# Minibinder variants against nucleoid protein MC1

Target, nucleoid protein MC1: MVREDGKRNFALRDSDGSESSVFSGSTPRQAALKAARRIDDVGESEAAATRYEIQLREKGTDKLHIYEAWAWQSDSPDDKPDWMPGEITEANVAKQGIEHLDEP

Starting binder: SDYEEFDEKLLKDIKKVMSEKDAKEIIEELKNNGFYYELLKIVTKFLKTGDKEYTKKQLKELLKKAKKVNEEDDKD

The two are predicted to dock like this:
Amino acid sequence: MVREDGKRNFALRDSDGSESSVFSGSTPRQAALKAARRIDDVGESEAAATRYEIQLREKGTDKLHIYEAWAWQSDSPDDKPDWMPGEITEANVAKQGIEHLDEP
Amino acid sequence: SDYEEFDEKLLKDIKKVMSEKDAKEIIEELKNNGFYYELLKIVTKFLKTGDKEYTKKQLKELLKKAKKVNEEDDKD
């Protein structure tokens, strides 16, 4: 389902069903990446990063999108401009599946 | 916490090769689709070479790749 600007809204869902943050995106993966970039436990590399499960409820639907999410620090490109930091935080996600919630 | 200032400087450079509207889409889609490092690499190379047409082409190709990944993920 697409909204007026092509954006969809996804609420970060806790295990007890409470919701906290809302992430927008054209796809659930885009929203998942926004959530992943908020991970405080940033690994020294992608291989060393801790993987977290995140659950995103798509507002206006019964869909719960399940992702693994992780974040790590990498060096910025060689010959970067001065305004670019020396290191950046990258994030990735892997789709685990979709669940359909009962009617709220 | 510095992402807004960083994004503004990134936008300034990308606007040298495309409209502001297109540049904002590039940043939004590539930053939030796991291609942020690749975006920065393309911009860094542009600032060395000055090759506007090649840079615009590379950014648009990367955008197409990112959208394809998201569409395949969203097929459920």

All structures and effects described here are model predictions, and none has been checked by experiment.

## Y37I/L47I

In the starting binder, the first template for mutation, Y37 and L47 of helix 3 rested on target P77 and P81, respectively. With isoleucine at both positions, predicted binding was unchanged, and the template stayed. I47 kept its contact, while I37 shifted to target S74, I88 and E90. Binder K41 now met P77, perhaps compensating.

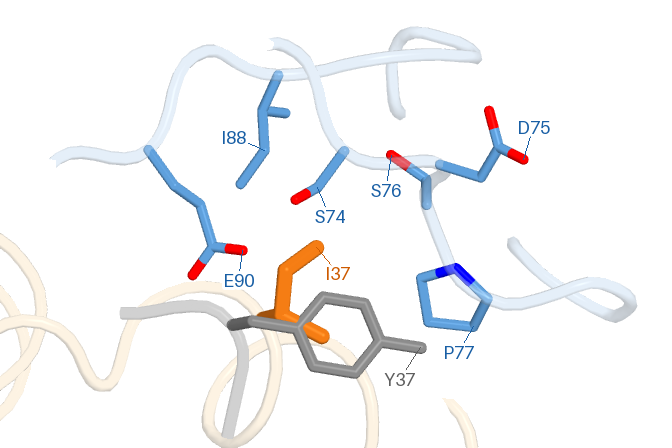
Y37I, with the old side chain in gray, the new one in orange, and target residues including S74, P77, I88 and E90 in blue. Throughout, dashed lines are the polar contacts of just the one model drawn; the discussion ignores those that don't recur across predictions.

## T44V/N70D

Binder T44 in helix 3 touched target D79, while N70 in helix 4 touched target T27 and hydrogen-bonded to R29. Computed binding held about level, so neither mutation was kept. V44 added target P77, K80 and M84, and D70 formed a salt bridge with R29 and a hydrogen bond to Q30. Either both effects were small or they cancelled.

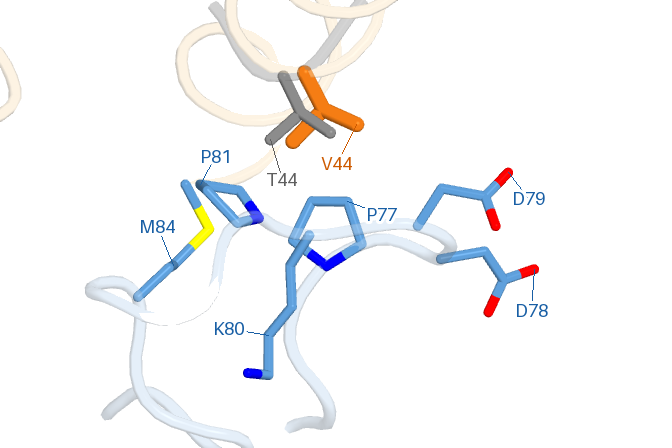
T44V beside target P77, D79, K80 and M84.

## L10I/T44I

Binder L10 in helix 1 lay against target W83, and T44 against D79. Two isoleucines brought no clear predicted gain or loss, leaving the template in place. I10 stayed on W83, and I44 reached the same residues as valine had. Binder F6 lost target M84 and binder E28 lost its salt bridge to K34, possibly offsetting the added packing.

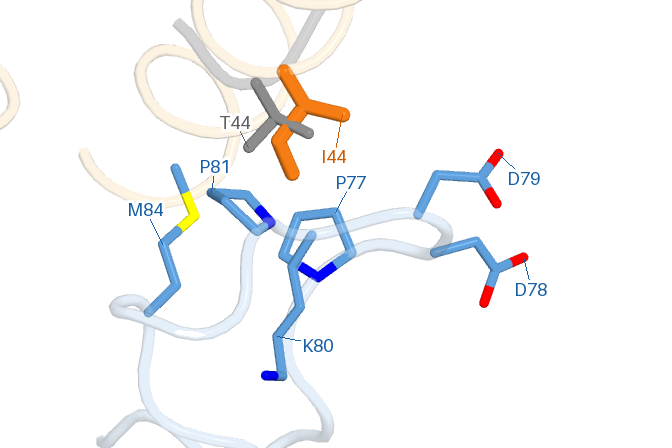
T44I among target P77, D79, K80 and M84.

## L10W/T44V

The same binder positions, facing target W83 and D79, next received tryptophan and valine. Predicted binding improved, and this variant became the template. W10 touched target W83 and M84, V44 spread over P77, D79, K80 and M84, and new hydrogen bonds appeared elsewhere. Broader nonpolar coverage of this target loop is a plausible reason, though neither mutation was tried alone.

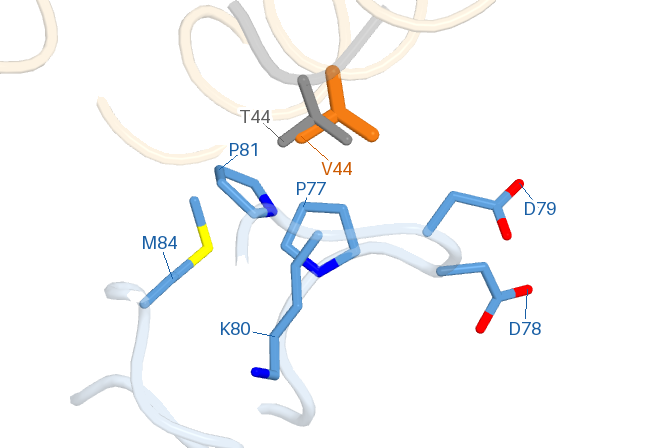
T44V and the target loop from P77 to M84.

## L40R/K75D

Binder L40 in helix 3 sat among target P77, M84 and I88, and K75 in helix 4 made a backbone hydrogen bond to target K95. The pair was predicted to destabilize the complex and was dropped. R40 hydrogen-bonded to target S74 and S76 and paired with E90, while D75 formed a salt bridge with K95. These polar contacts may not have repaid the cost of placing a charge in a hydrophobic patch.

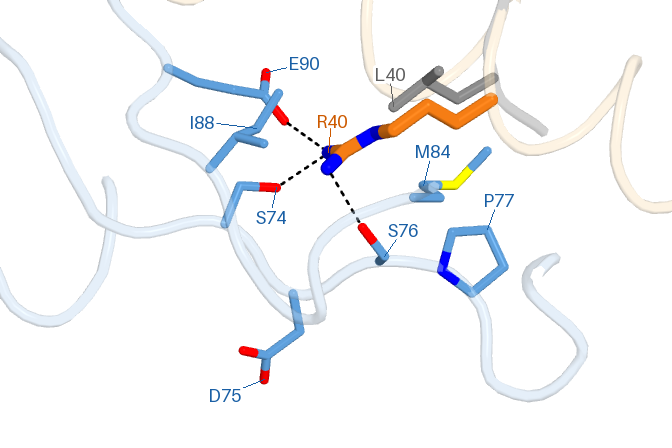
L40R with target S74, S76, P77, M84, I88 and E90.

## L59M/N70D

In binder helix 4, L59 had no consistent target contact, whereas N70 hydrogen-bonded to target T27. Computed binding went down, and the template was retained. M59 remained off the interface, and D70 traded the T27 hydrogen bond for one to Q30 and a salt bridge with R29. If that trade was unfavorable, it might also have masked a benefit from V44 in T44V/N70D.

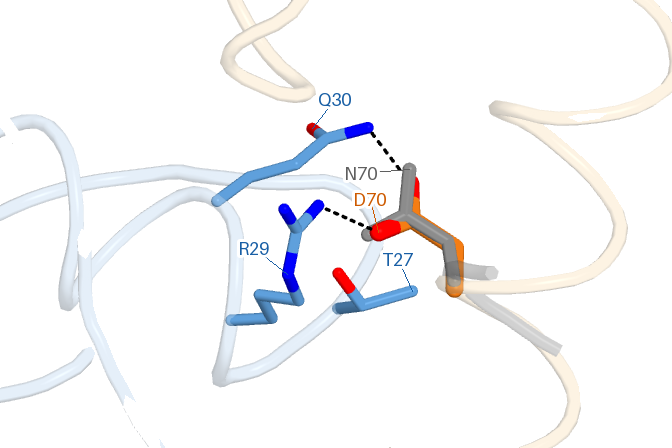
N70D near target T27, R29 and Q30.

## W10L/D13E

Binder W10, which touched target W83 and M84, reverted to leucine, and its helix 1 neighbor D13, with no regular contact, became glutamate. The result was a predicted gain and a new template. L10 only grazed W83, but E13 reached it, and binder F6 regained target M84. The longer glutamate may have helped cover the ring, and tryptophan at position 10 was evidently dispensable here.

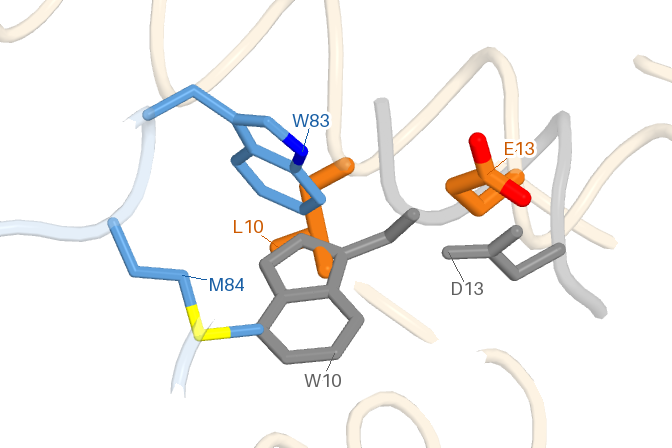
W10L and D13E facing target W83 and M84.

## L40A/D74N

Binder L40 contacted target P77 and I88, while D74 in helix 4 formed a salt bridge with target R8 and touched T27 and P28. This variant was predicted to bind more weakly and was set aside. A40 reached only M84, and N74 held R8 through a hydrogen bond. Lost hydrophobic bulk, lost charge pairing or both could account for it.

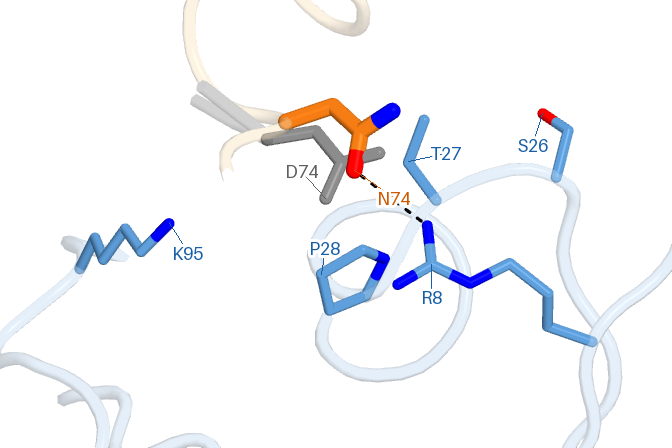
D74N beside target R8, T27 and P28.

## K31Q/D76W

Binder K31 in helix 2 lay against the similarly charged target R37, and the terminal D76 brushed target K95 and I98. Predicted binding was reduced, so the template stood. Q31 hydrogen-bonded to R37, and W76 lay along K95, Q96 and G97. These apparently favorable contacts do not explain the loss.

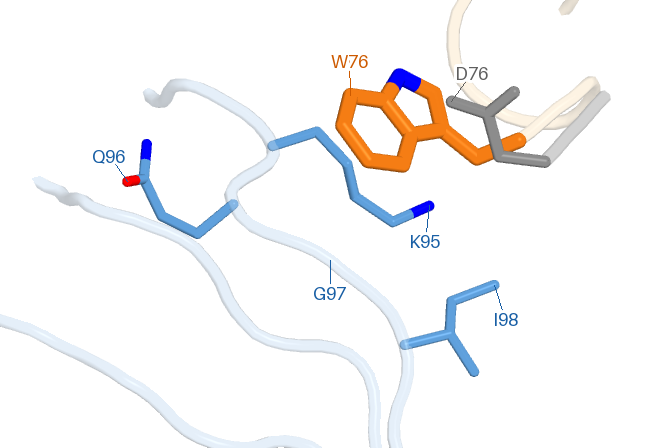
D76W along target K95, Q96, G97 and I98.

## K9R/N70L

Binder K9 in helix 1 leaned on target W83, while N70 touched T27 and hydrogen-bonded to R29. The mutations gave a predicted loss and were discarded. R9 still met W83, and L70 touched target R29 and Q30. A leucine side chain cannot form hydrogen bonds, so it probably suited this polar site poorly.

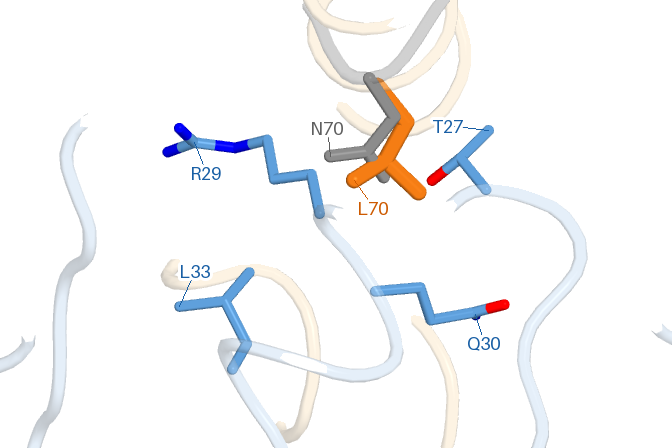
N70L with target T27, R29, Q30 and L33.

## F6Y/E29N

Binder F6 in helix 1 nestled against target W83, M84 and P85, and E29 in helix 2 scarcely reached target Q30. Computed binding fell, and the variant was not kept. N29 remained peripheral, but Y6 lost M84 and binder E13 gave way to L10 on W83. The added hydroxyl may have been unwelcome on this nonpolar surface.

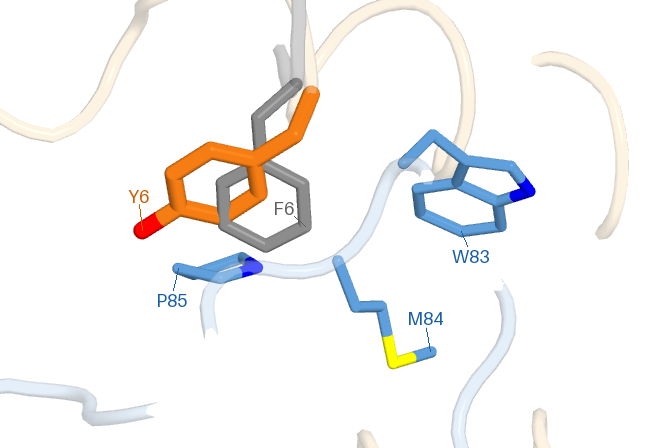
F6Y against target W83, M84 and P85.

## N32L/D73N

Binder N32 in helix 2 touched target K34. D73 in helix 4 fitted among target R29, Y67 and K95, with a hydrogen bond to Y67 and a backbone one to K95. Replacing both was predicted to destabilize the complex, and the template stayed. L32 kept K34, whereas N73 retained only R29, suggesting that aspartate's charge helped hold this network together.

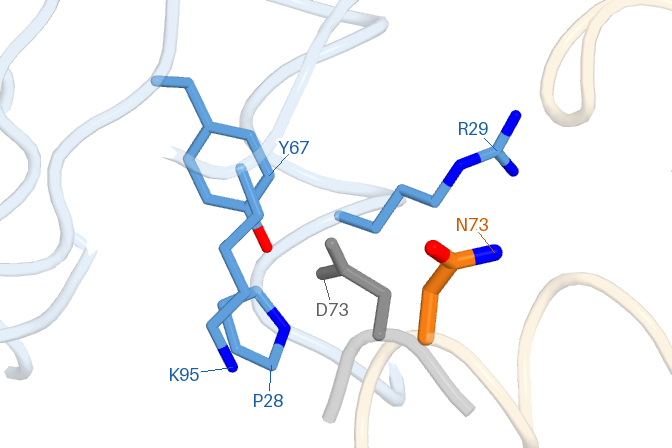
D73N among target P28, R29, Y67 and K95.

## E29R/K31D

Two charges were reversed in binder helix 2, where E29 skimmed target Q30 and K31 adjoined R37. Predicted binding declined, and neither reversal was carried forward. D31 formed a salt bridge with target R37, while binder R29 made only glancing contacts. Binder Y36 lost target I88, but the cause of the decline is unclear.

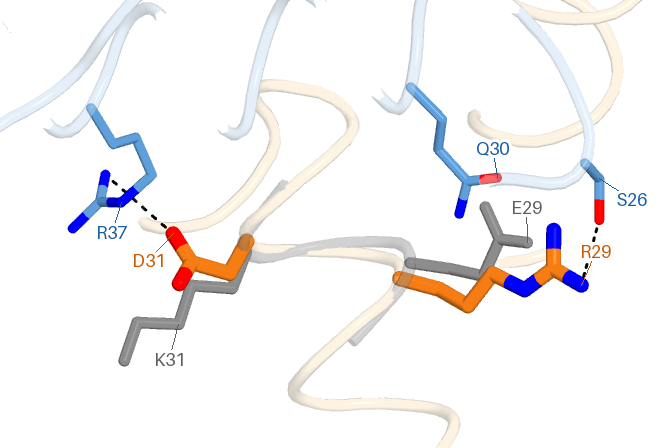
K31D and E29R near target S26, Q30 and R37.

## F6L/D76Q

Binder F6 covered target W83, M84 and P85, and D76 made only faint contact with K95 and I98. The variant was predicted to bind more tightly and became the template. L6 preserved the phenylalanine's contacts, Q76 settled against K95 with a backbone hydrogen bond, and binder Y3 engaged target I88 and the T89 backbone. Better seating at either end of the binder could explain the gain.

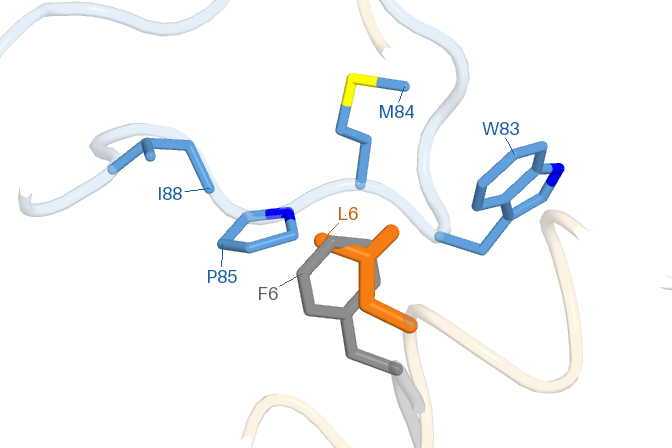
F6L with target W83, M84, P85 and I88.

## K31Q/G34Y

Binder K31 now made a backbone hydrogen bond to target R37, and the loop residue G34 lightly touched target L33. Computed binding went down, leaving the template as it was. Q31 hydrogen-bonded to R37 and Y34 reached target A91 and N92, but binder N33 lost its hydrogen bonds to R29 and Q30. Replacing the flexible glycine may have distorted the turn, although Q31 could also have contributed.

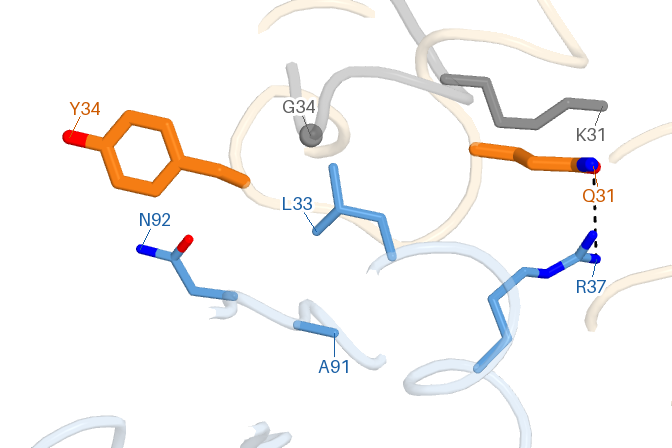
K31Q and G34Y beside target L33, R37, A91 and N92.

## L10E/L40V

Binder L10 rested on target W83, and L40 on P77, M84 and I88. The predicted loss was large, and the pair was rejected. Both new residues kept those partners, yet binder Y3 let go of target I88 and T89, and L6 lost M84. A new charge beside W83 and a shorter side chain at position 40 may together have loosened the hydrophobic cluster.

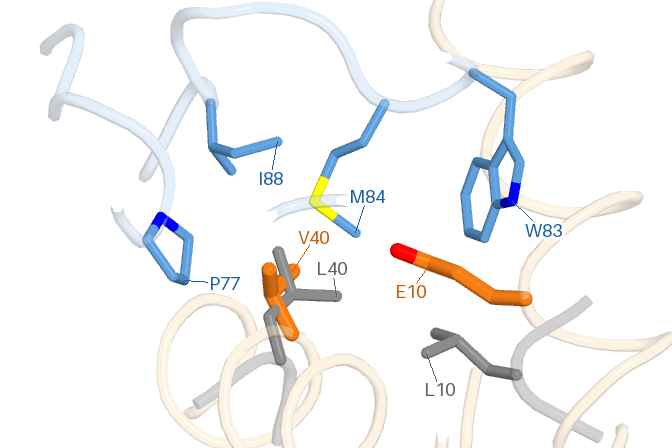
L40V and L10E with target P77, W83, M84 and I88.

## N70Y/D73F

Binder N70 hydrogen-bonded to target T27, and D73 to Y67 and K95. With aromatics at both sites, predicted binding was reduced, and the template was kept. Y70 lay against target R29, F73 hardly reached K95, and binder D74 lost its salt bridge with R8. The bulky rings probably disrupted the polar network of helix 4.

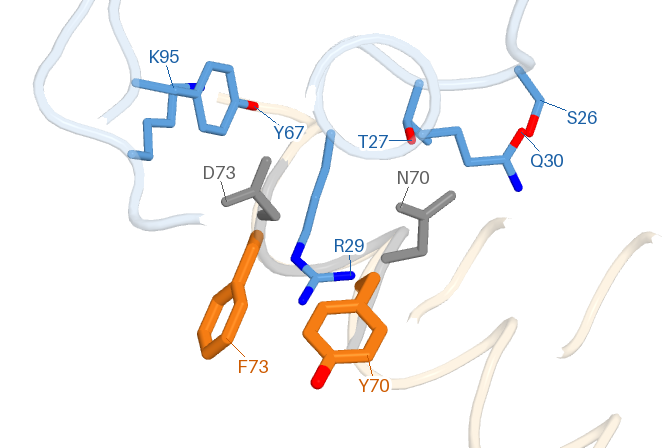
D73F and N70Y near target T27, R29, Y67 and K95.

## N33A/D74S

Binder N33 in helix 2 hydrogen-bonded to target Q30 and, through the backbone, R29, while D74 paired with target R8. Predicted binding was essentially unchanged, so the template remained. A33 kept the backbone bond, and S74 lost the salt bridge. Either the lost interactions mattered little or new ones, such as binder E29 with Q30, compensated. This also hints that L40A was the costlier half of L40A/D74N.

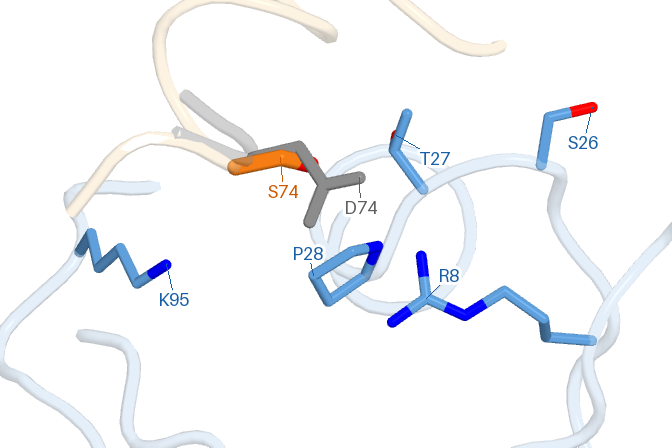
D74S beside target R8, T27, P28 and K95.

## K9F/E29Y

Binder K9 lay along target W83, and E29 just reached Q30. Computed binding dropped sharply, and the variant was discarded. F9 touched W83 and M84 and Y29 had no lasting contact, while binder L6 lost target P85 and Y3 lost I88 and T89. The phenyl ring may have crowded its neighbors, though its effect was not isolated.

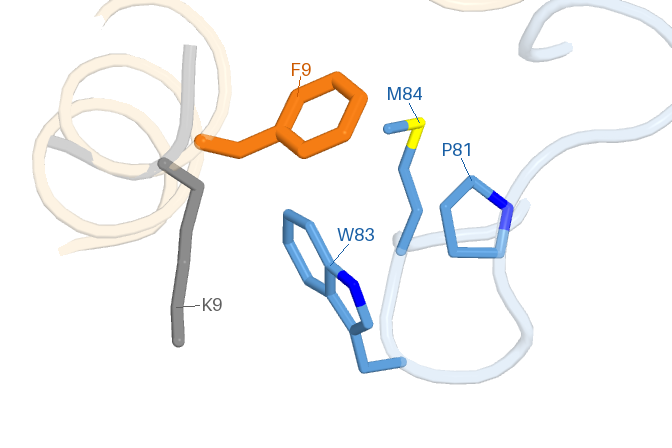
K9F facing target P81, W83 and M84.

## The final design and what MC1 wants from a binder

The best design was the F6L/D76Q variant, carrying F6L/D13E/T44V/D76Q relative to the start. It showed a large predicted gain over the starting binder, with a confidently modelled interface.

Final binder: SDYEELDEKLLKEIKKVMSEKDAKEIIEELKNNGFYYELLKIVVKFLKTGDKEYTKKQLKELLKKAKKVNEEDDKQ

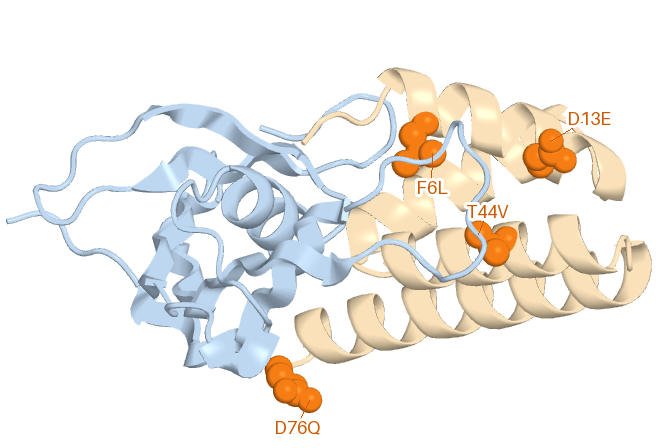
The whole final complex, with the target in pale blue, the binder in pale orange and side chains that differ from the start as orange spheres.

The predictions favor compact nonpolar side chains against the target surface formed by P77, P81, W83, M84, P85 and I88. Binder L6, L10, L40, V44 and L47 supplied these, supported by Y3, K9 and Y37, with K48 pairing with target D79. Isoleucine was tolerated at binder positions 10, 37, 44 and 47, but every variant that replaced L40 lost predicted binding.

At the polar site around target T27, R29, Y67 and K95, the predictions favor modestly sized hydrogen-bonding residues: binder N70, D73 and Q76. The salt bridge from binder D74 to target R8 appeared more negotiable.

Because mutations came in pairs, individual blame is tentative. Still, the predictions argue against shrinking or charging binder position 40, placing an acid at 10, adding a hydroxyl at 6 or an aromatic ring at 9, and putting bulky hydrophobic residues at 70 or 73. They also favor keeping K31 despite the nearby target R37, and salt bridges introduced at binder positions 31, 40, 70 and 75 never came with a predicted gain.